The site on this target, a cytoplasmic protein from the PVC group of bacteria, poses a problem of mixed chemistry. A helical face interleaves hydrophobic side chains with amides and a lysine, while a neighbouring strand exposes backbone groups that need hydrogen-bond partners. A binder must cover the nonpolar surface without leaving these polar groups unsatisfied.

Target sequence: MSEENTLENIKIDGSNLWKEENFTDLQVGSIRKMTPIKLDGTEDEMRTATYSATTNIMTPNGALPISGEIEATNLEEAVENFSDAINAAVKKLQEDMIKMQQEQANKIVTPEELRGGKNDIII

The binder is a nanobody, with this starting sequence: QVQLQESGGGLVQPGGSLRLSCAASGSILSIFFLGWYRQPPGKQREWVATITNDGSTYYADSVKGRFAISRDNAKNTVYLQMNDLKPEDTAVYYCNAVMINSNSWGQGTQVTVSS

Modelled complex:
Amino acid sequence: MSEENTLENIKIDGSNLWKEENFTDLQVGSIRKMTPIKLDGTEDEMRTATYSATTNIMTPNGALPISGEIEATNLEEAVENFSDAINAAVKKLQEDMIKMQQEQANKIVTPEELRGGKNDIII
Amino acid sequence: QVQLQESGGGLVQPGGSLRLSCAASGSILSIFFLGWYRQPPGKQREWVATITNDGSTYYADSVKGRFAISRDNAKNTVYLQMNDLKPEDTAVYYCNAVMINSNSWGQGTQVTVSS
């Protein structure tokens, strides 16, 4: 990769366009639909639309954004399967979250984790 | 938003046992993590134990093997069985619930381990 191509590599890829739509109930979370689009703005039927779920869970250490793919072919299915997608995403992160809590509870501070000394704050 | 209330704290001798309860104002089936935290005198609040909605349990190393967290979904209550208590377990114990877009803390219950 040349240095001159680095400047020109900041290009949007017209062959990989997606229309992004966001649907929210203003309470539980959002469903993001990604529809593949041809450069002329019409749907690209050679590629498949996708749905993803997004929300936050509120931990004692702050908000943790959660997202996961929804198994769906339309918005009605995406609404039906939203909870399954979020539960699967939380389960996937569960062990990592608990490991972080265990490290804080043990009060062991490693040099590479620490910048600036006493980060014993839960904020 | 769920409200949490702890009970079961008190004064106990070293080696003794206590069971803490945390009653929720609503169903705990939709709560991702239910946990116990404690704040020893003059120290920061620290994590003790967590139970997940699938029933998995996790403990801080300092209490592993001595404490047991459990839940009763029908009573919307989480418990902390504390055995072989030590003076360093003296603290205010708090219950916490992690939910979508919110979390809740109880008001705390005092546990004092002293001879």
């Amino acid at each position: 990769m040349s240095e001159e191509n680095t400047l020109e590599n900041i290009k949007i890829d017209g062959s990989n366009l997606w229309k992004e739509e966001n649907f929210t109930d203003l309470q539980v979370g959002s469903i993001r639909k990604m529809t593949p689009i041809k450069l002329d703005g019409t749907e690209d039927e050679m590629r498949t639309a996708t749905y993803s779920a997004t929300t936050n869970i509120m931990t004692p250490n702050g908000a943790l954004p959660i997202s996961g793919e929804i198994e769906a072919t339309n918005l009605e299915e995406a609404v039906e399967n939203f909870s399954d997608a979020i539960n699967a995403a939380v389960k996937k992160l569960q062990e990592d979250m608990i490991k972080m809590q265990q490290e804080q509870a043990n009060k062991i501070v490693t040099p590479e984790e620490l910048r600036g000394g006493k980060n014993d704050i839960i904020i | 938003q769920v409200q949490l209330q702890e009970s079961g704290g008190g004064l106990v001798q070293p080696g003794g046992s206590l069971r803490l309860s945390c009653a929720a104002s609503g169903s705990i089936l939709s709560i991702f993590f239910l946990g116990w935290y404690r704040q020893p005198p003059g120290k920061q609040r620290e994590w003790v134990a967590t139970i997940t909605n699938d029933g998995s349990t996790y403990y801080a190393d300092s209490v592993k093997g001595r404490f047991a967290i459990s839940r009763d979904n029908a009573k919307n209550t989480v418990y902390l069985q504390m055995n072989d208590l030590k003076p360093e377990d003296t603290a205010v114990y708090y219950c916490n619930a992690v939910m979508i877009n919110s979390n809740s803390w109880g008001q705390g219950t005092q546990v004092t381990v002293s001879s």

Numbering is sequential along each chain, not by an antibody convention. All structures and binding effects here are computed rather than measured, and may be mistaken. Each trial mutates the best design so far, the incumbent, and is compared with it.

## Trial 1: F32Y/Y58M

In the binder's CDR1, Phe32 lies against target Ile57, Ile86, Asn87 and Val90. In CDR2, Tyr58 hydrogen-bonds to target Gln94 and touches target Ile98. Against the starting design, F32Y/Y58M is probably the stronger binder, and it becomes the incumbent.

The pose shifts. Tyr32 hydrogen-bonds to target Asn87 and, through its backbone, to Gln94, while Met58 lies along target Met97, Ile98 and Gln101. Binder Asn53 gains a bond to target Gln94, and binder Tyr37 loses one to Gln101. Both new side chains plausibly suit their surroundings, but this trial cannot divide the credit.

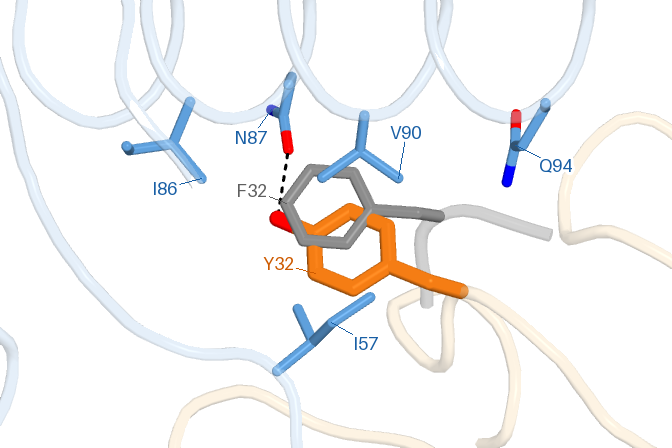
F32Y near target Ile57, Asn87, Val90 and Gln94, with the old side chain gray, the new one orange and target residues blue. In every panel, a dashed line is a polar contact in that particular model; some don't hold up in repeat predictions, and the text doesn't count them.

## Trial 2: T52Y/D54R

In CDR2, Thr52 touches target Gln94 and Asp54 forms a salt bridge with target Lys91. Binding is predicted to be severely impaired, and the pair is discarded.

Tyr52 reaches target Gln94 and Ile98, and Arg54 rests against Lys91. Placing like charges together may be costly, as may fitting a ring where a threonine sat.

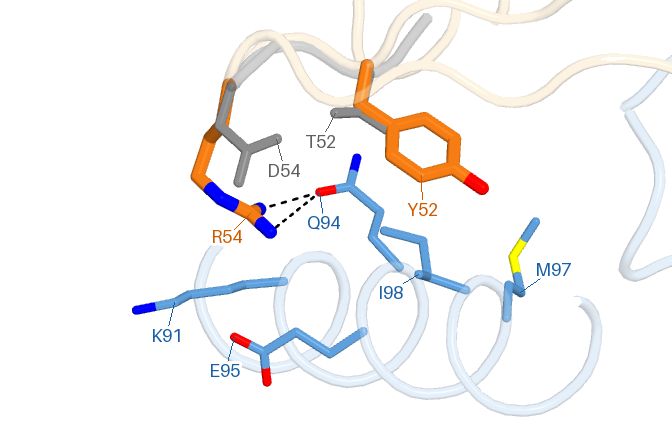
T52Y/D54R near target Lys91, Gln94 and Ile98.

## Trial 3: M58T/I100Y

Binder Met58 covers target Met97, Ile98 and Gln101, while Ile100 in CDR3 only grazes target Val28, Thr55, Asn56, Ile57 and Ile86. The modelled hold on the target becomes much looser, and the incumbent stays.

The variant cannot be placed reliably, so its contacts are unknown. Threonine may be too short to cover the helix, or tyrosine too bulky beside the strand.

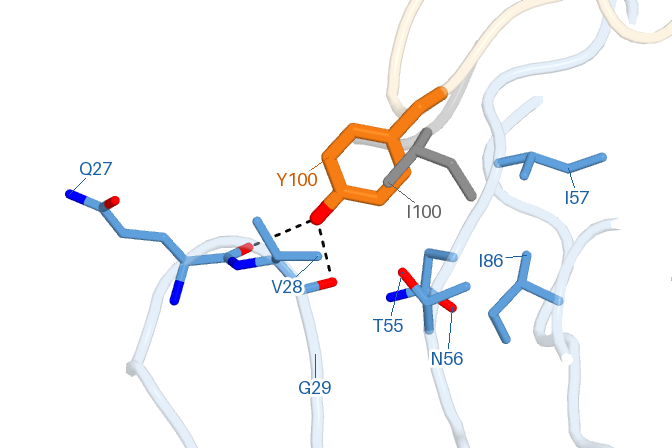
I100Y near target Val28, Thr55, Asn56, Ile57 and Ile86.

## Trial 4: N103F

Asn103 in CDR3 touches target Met58 and hydrogen-bonds to the backbone of target Met58 and Thr59. N103F seems, by prediction, to hurt binding and is dropped.

Phe103 spreads over target Met58, Thr59 and Pro60, but the hydrogen bonds are gone and binder Asn96 loses contact with Pro60. The rigid ring apparently fits too poorly to repay these losses.

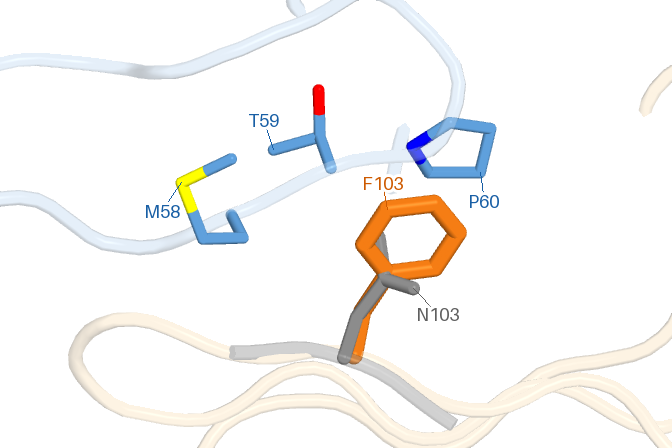
N103F near target Met58, Thr59 and Pro60.

## Trial 5: D54Y/N101L

Binder Asp54 pairs with target Lys91. In CDR3, Asn101 hydrogen-bonds to the backbone of target Gln27 and Val28, and its own backbone bonds to that of target Asn56. In this model, D54Y/N101L leaves the binder no better or worse at binding, so the incumbent stands.

Tyr54 leans on target Lys91, and Leu101 touches Val28 while keeping the backbone bond to Asn56. Nonpolar contact may compensate for the lost polar interactions, although opposing effects could also cancel.

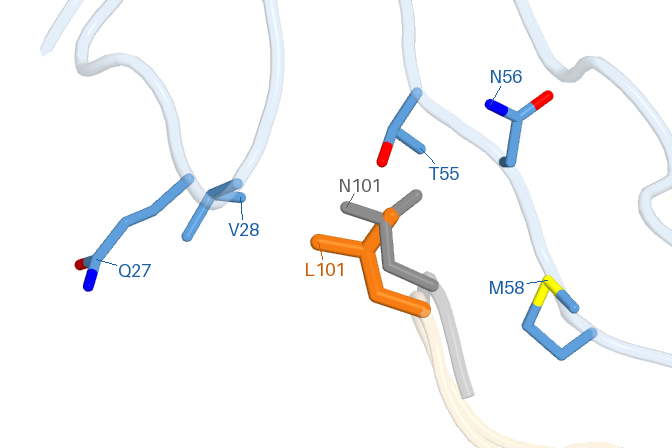
N101L near target Gln27, Val28 and Asn56.

## Trial 6: Y32F

Binder Tyr32 touches target Ile57 and Val90 and hydrogen-bonds to Asn87 and, by its backbone, Gln94. Compared with the incumbent, the Y32F reversion is probably a far weaker binder, and Tyr32 is retained.

Phe32 preserves these contacts except the bond to target Asn87. Since only a hydroxyl is removed, that bond is the likely source of tyrosine's advantage.

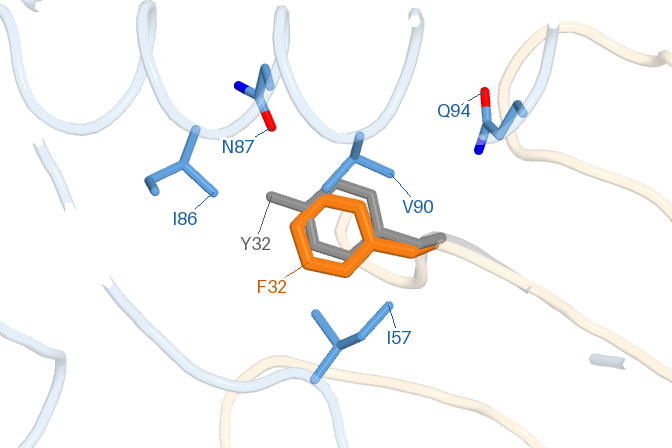
Y32F near target Ile57, Asn87, Val90 and Gln94.

## Trial 7: T52S

Binder Thr52 rests against target Gln94. With T52S, computed binding is greatly impaired, and the mutation is rejected.

Ser52 still touches Gln94, and the binder's CDR1 even gains contact with target Asn87 and Val90, so the contacts do not explain the loss. Threonine's branched side chain may help to shape CDR2, which would also fit the result for T52Y/D54R.

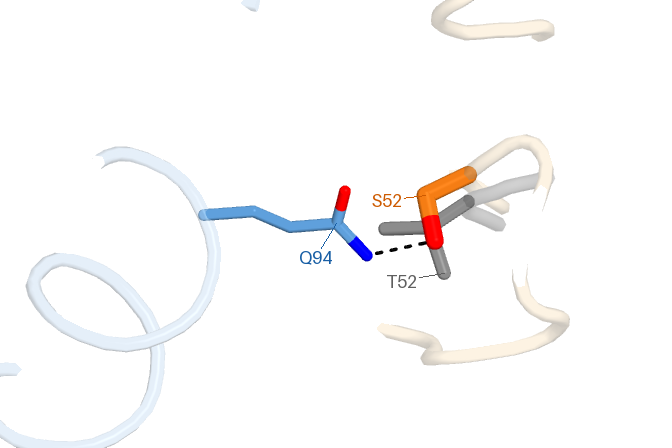
T52S beside target Gln94.

## Trial 8: Y32V/F33Y

Binder Tyr32 links target Ile57, Asn87, Val90 and Gln94, and its neighbour Phe33 contacts target Ile57, Gln94 and Met97. The predicted effect of Y32V/F33Y is a looser hold, and neither mutation is kept.

Val32 merely brushes target Ile57, Val90 and Gln94, and Tyr33 only Gln94. Valine cannot supply the hydroxyl bond, which may suffice to explain the loss; the effect of F33Y is not separable.

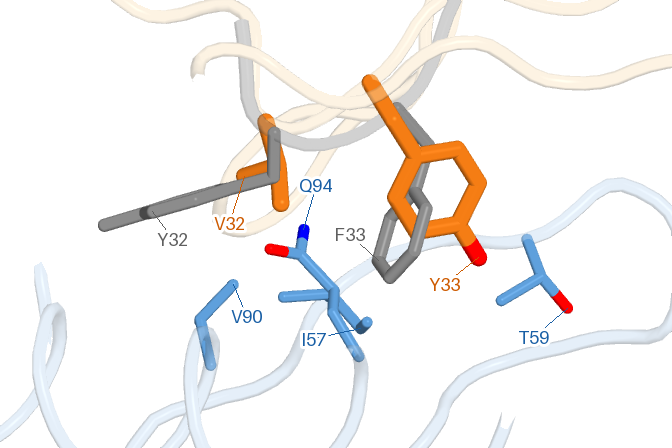
Y32V/F33Y near target Ile57, Val90 and Gln94, with the old binder laid onto the new pose.

## Trial 9: N103L

Binder Asn103 still bonds to the backbone of target Met58 and Thr59. N103L is expected to help binding, and the variant becomes the incumbent.

Leu103 covers target Met58, Thr59 and Pro60, and binder Phe33 gains contact with target Leu93. Phenylalanine reached the same patch and gave up the same bonds, so the difference is probably one of shape: the smaller, more flexible leucine may fit well enough to outweigh them.

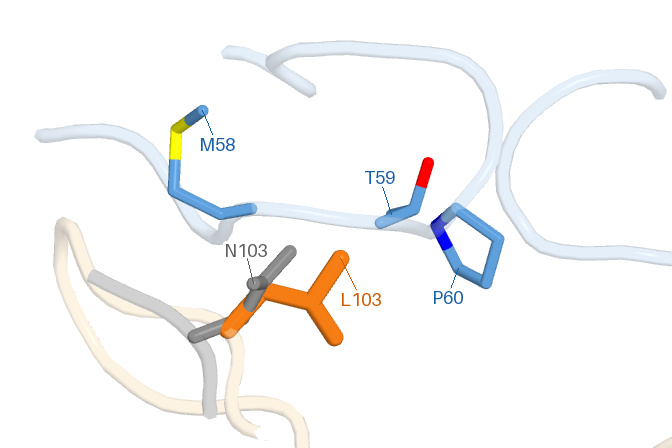
N103L near target Met58, Thr59 and Pro60.

## Trial 10: Y32F

In the Leu103 background, binder Tyr32 touches target Val90 and keeps its bonds to Asn87 and Gln94. In the model, Y32F leaves the binder worse at binding, and tyrosine stays.

Phe32 picks up target Ile57 but loses Asn87. The penalty is smaller than in trial 6, yet its recurrence supports a role for the hydroxyl.

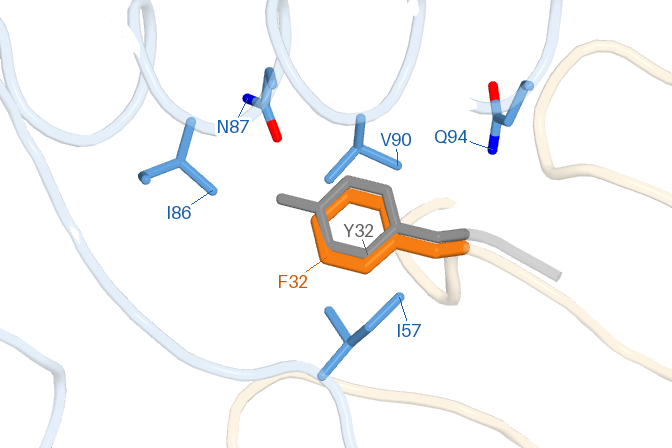
Y32F near target Ile57, Asn87, Val90 and Gln94.

## Trial 11: V98I/S102W

In CDR3, Val98 touches target Ile57, whereas Ser102 hardly reaches target Met58. Relative to the incumbent, V98I/S102W is probably the stronger binder, and both mutations are carried forward.

Binder Ile98 now meets target Pro60 and Ile123, and binder Ile100 gains target Ile86, although binder Phe33 loses Ile57 and Leu93. Trp102 remains at the margin of the interface. The added methylene at 98 offers the more visible explanation, but tryptophan could act indirectly through the loop's conformation.

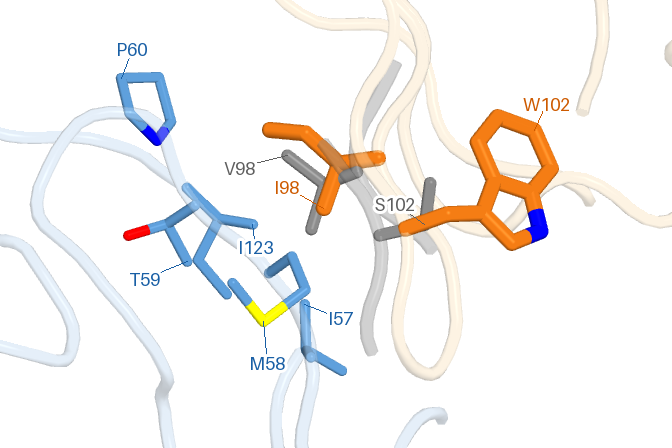
V98I/S102W near target Ile57, Met58, Pro60 and Ile123.

## Trial 12: S56K

Ser56 in CDR2 touches target Ile98. Predicted binding is essentially unchanged by S56K, which is not adopted.

Lys56 makes the same contact. Its aliphatic stem can presumably stand in for serine while the charge remains in solvent.

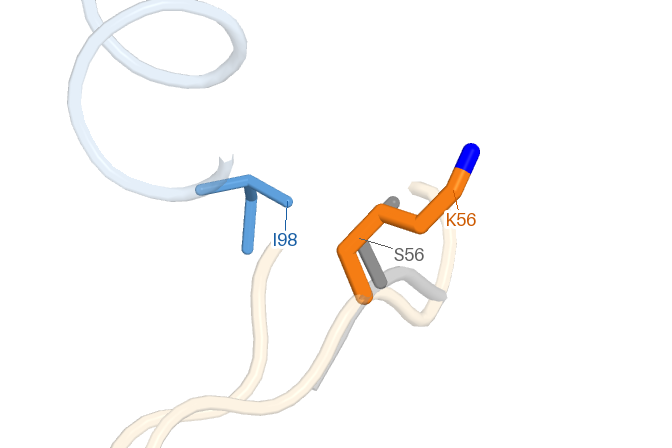
S56K beside target Ile98.

## Trial 13: I98F

Binder Ile98 sits against target Pro60 and Ile123. The computed hold is looser with I98F, so isoleucine remains.

Phe98 extends along the target from Ile57 to Pro60 but gives up Ile123. Broader contact need not mean a better fit, and a branched aliphatic side chain seems to suit this space better than a ring.

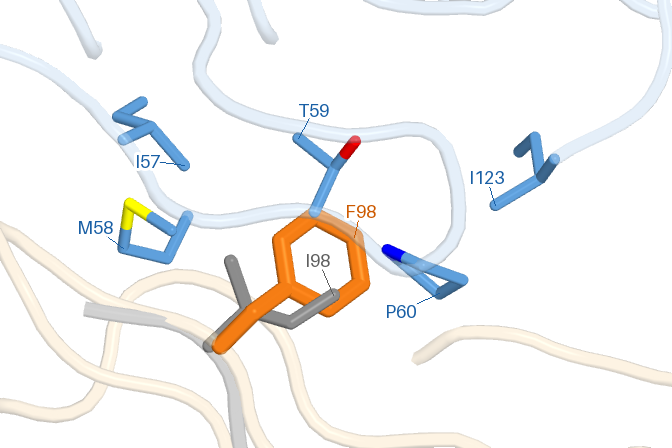
I98F near target Ile57, Met58, Thr59, Pro60 and Ile123.

## Trial 14: Y32R/L103S

Binder Tyr32 engages target Asn87, Val90 and Gln94, and Leu103 covers target Met58 and Pro60. Y32R/L103S is predicted to hurt binding badly and is discarded.

The pose moves. Arg32 still bonds to target Asn87 and touches Val90, but the backbone bond to Gln94 disappears, and Ser103 reaches only Met58. Losing the aromatic ring, uncovering Pro60, or both could be responsible.

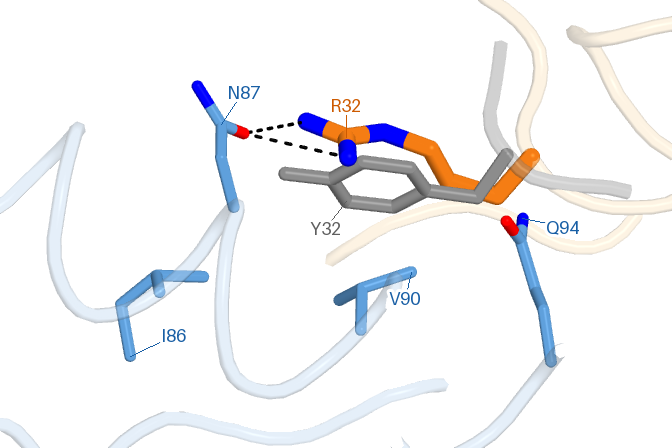
Y32R near target Asn87, Val90 and Gln94.

## Trial 15: N101L/W102S

Binder Asn101 bonds to the backbone of target Gln27, Val28 and Asn56, while Trp102 only skims target Met58. As modelled, N101L/W102S leaves the binder worse at binding, and the incumbent is kept.

Leu101 touches target Val28 and retains the backbone bond to Asn56, but binder Met99 loses its backbone bond with target Met58. Because N101L was tolerated alongside D54Y, suspicion falls on the removal of tryptophan, though the backgrounds differ.

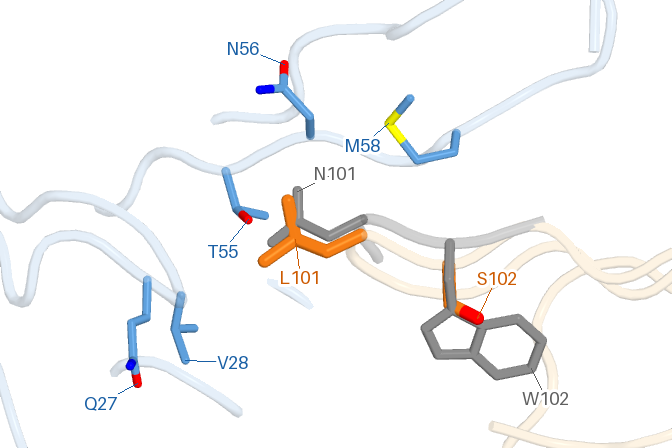
N101L/W102S near target Gln27, Val28, Asn56 and Met58.

## Trial 16: Y59L/I100W

Tyr59 in CDR2 makes only glancing contact with target Gln101, and binder Ile100 lies against target Thr55 and Ile86. Beside the incumbent, Y59L/I100W is probably a much weaker binder, and it is rejected.

No dependable binding mode emerges. Both variants with an aromatic residue at 100 behave this way, which suggests crowding, although each carries a second mutation.

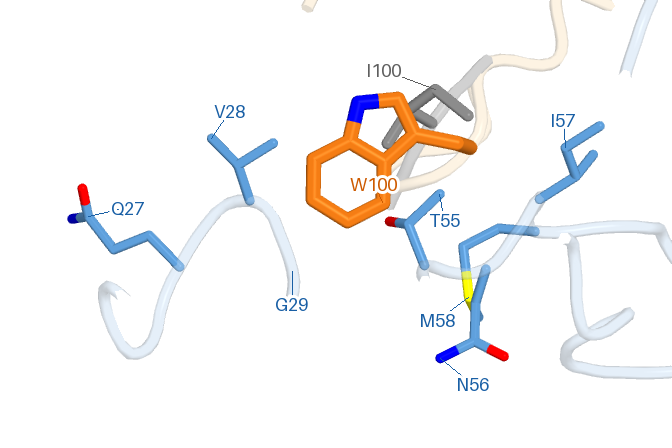
I100W near target Val28, Thr55, Asn56 and Ile57, with the variant laid onto the earlier design's pose.

## Trial 17: M58F/W102S

Binder Met58 spans target Met97, Ile98 and Gln101, and Trp102 lies at the fringe of target Met58. Modelled binding is impaired, and the pair is dropped.

Phe58 touches the same helix residues, and Ser102 stays marginal, so the contacts offer little explanation. The ring may fit less well, but this second loss involving W102S also hints that tryptophan contributes.

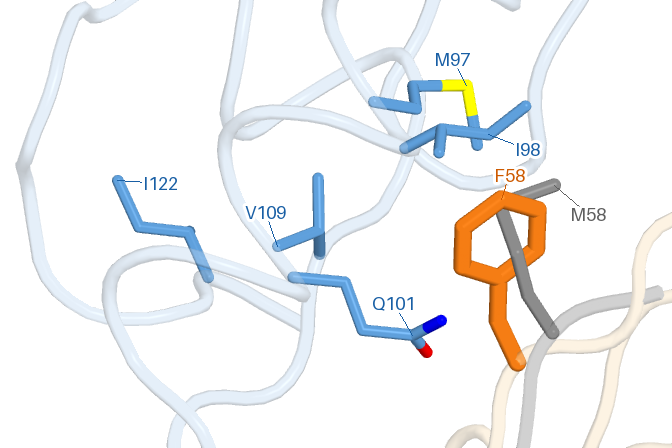
M58F near target Met97, Ile98 and Gln101.

## Trial 18: M58L

Here binder Met58, lying over target Met97, Ile98 and Gln101, is mutated alone. The predicted hold is neither tighter nor looser, and methionine stays.

Leu58 reproduces the contacts, suggesting that the position needs a medium-sized aliphatic side chain rather than sulfur in particular.

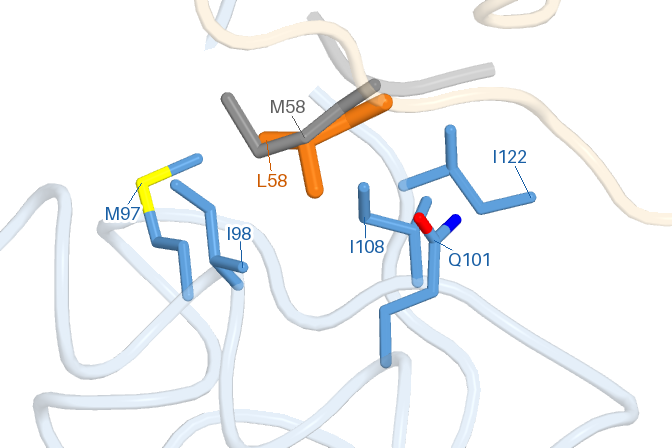
M58L near target Met97, Ile98 and Gln101.

## Trial 19: D54Y/Y59E

Binder Asp54 forms its salt bridge with target Lys91, and Tyr59 scarcely meets target Gln101. D54Y/Y59E appears neutral for predicted binding and is not adopted.

Tyr54 rests on Lys91, and the backbone of Glu59 hydrogen-bonds to Gln101. As in trial 5, the salt bridge seems replaceable, perhaps because it is exposed to solvent.

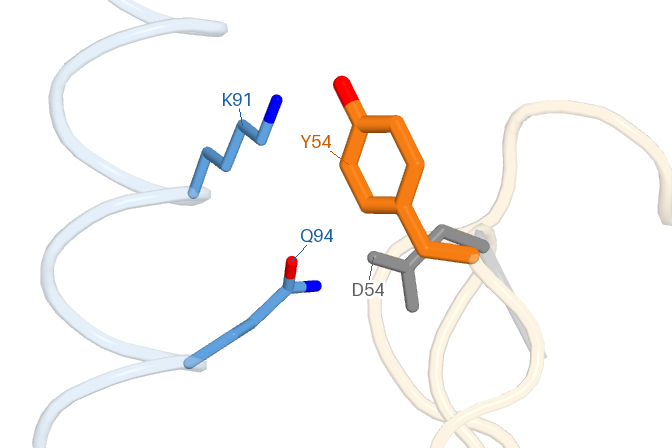
D54Y near target Lys91 and Gln94.

## The resulting design

The best design is that of trial 11, carrying F32Y/Y58M/V98I/S102W/N103L. It is predicted to bind far better than the starting nanobody, with a confidently modelled interface.

Final sequence: QVQLQESGGGLVQPGGSLRLSCAASGSILSIYFLGWYRQPPGKQREWVATITNDGSTMYADSVKGRFAISRDNAKNTVYLQMNDLKPEDTAVYYCNAIMINWLSWGQGTQVTVSS

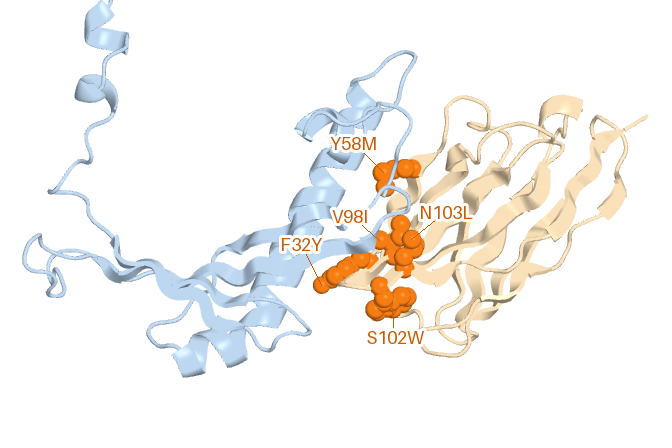
The final complex, with the target pale blue, the binder pale orange and side chains that differ from the start as orange spheres.

## What the target asks of a binder

On the target helix, the predictions favor tyrosine at binder position 32, with its ring against Val90 and its hydroxyl bonded to Asn87. They also favor threonine at binder 52, beside target Gln94, and methionine or leucine at binder 58, over target Met97 and Ile98. Binder Phe33 and Asn53 support this face, though neither is tested alone.

Along the target strand, the modelled CDR3 pairs its backbone with Asn56 and Met58 through binder residues 101 and 99. Around these bonds, the predictions favor branched aliphatic side chains: leucine at 103 and isoleucine at 98 against target Pro60, and probably isoleucine at 100 against target Thr55 and Ile86. Trp102 is worth retaining, although its contribution is never isolated. Binder positions 54 and 56 appear more permissive.

The predictions argue against removing the hydroxyl at binder 32, trimming Thr52 to serine, or placing phenylalanine at 98 or 103. Less certainly, since these mutations came in pairs, they disfavor aromatic residues at 52 and 100 and an arginine facing target Lys91.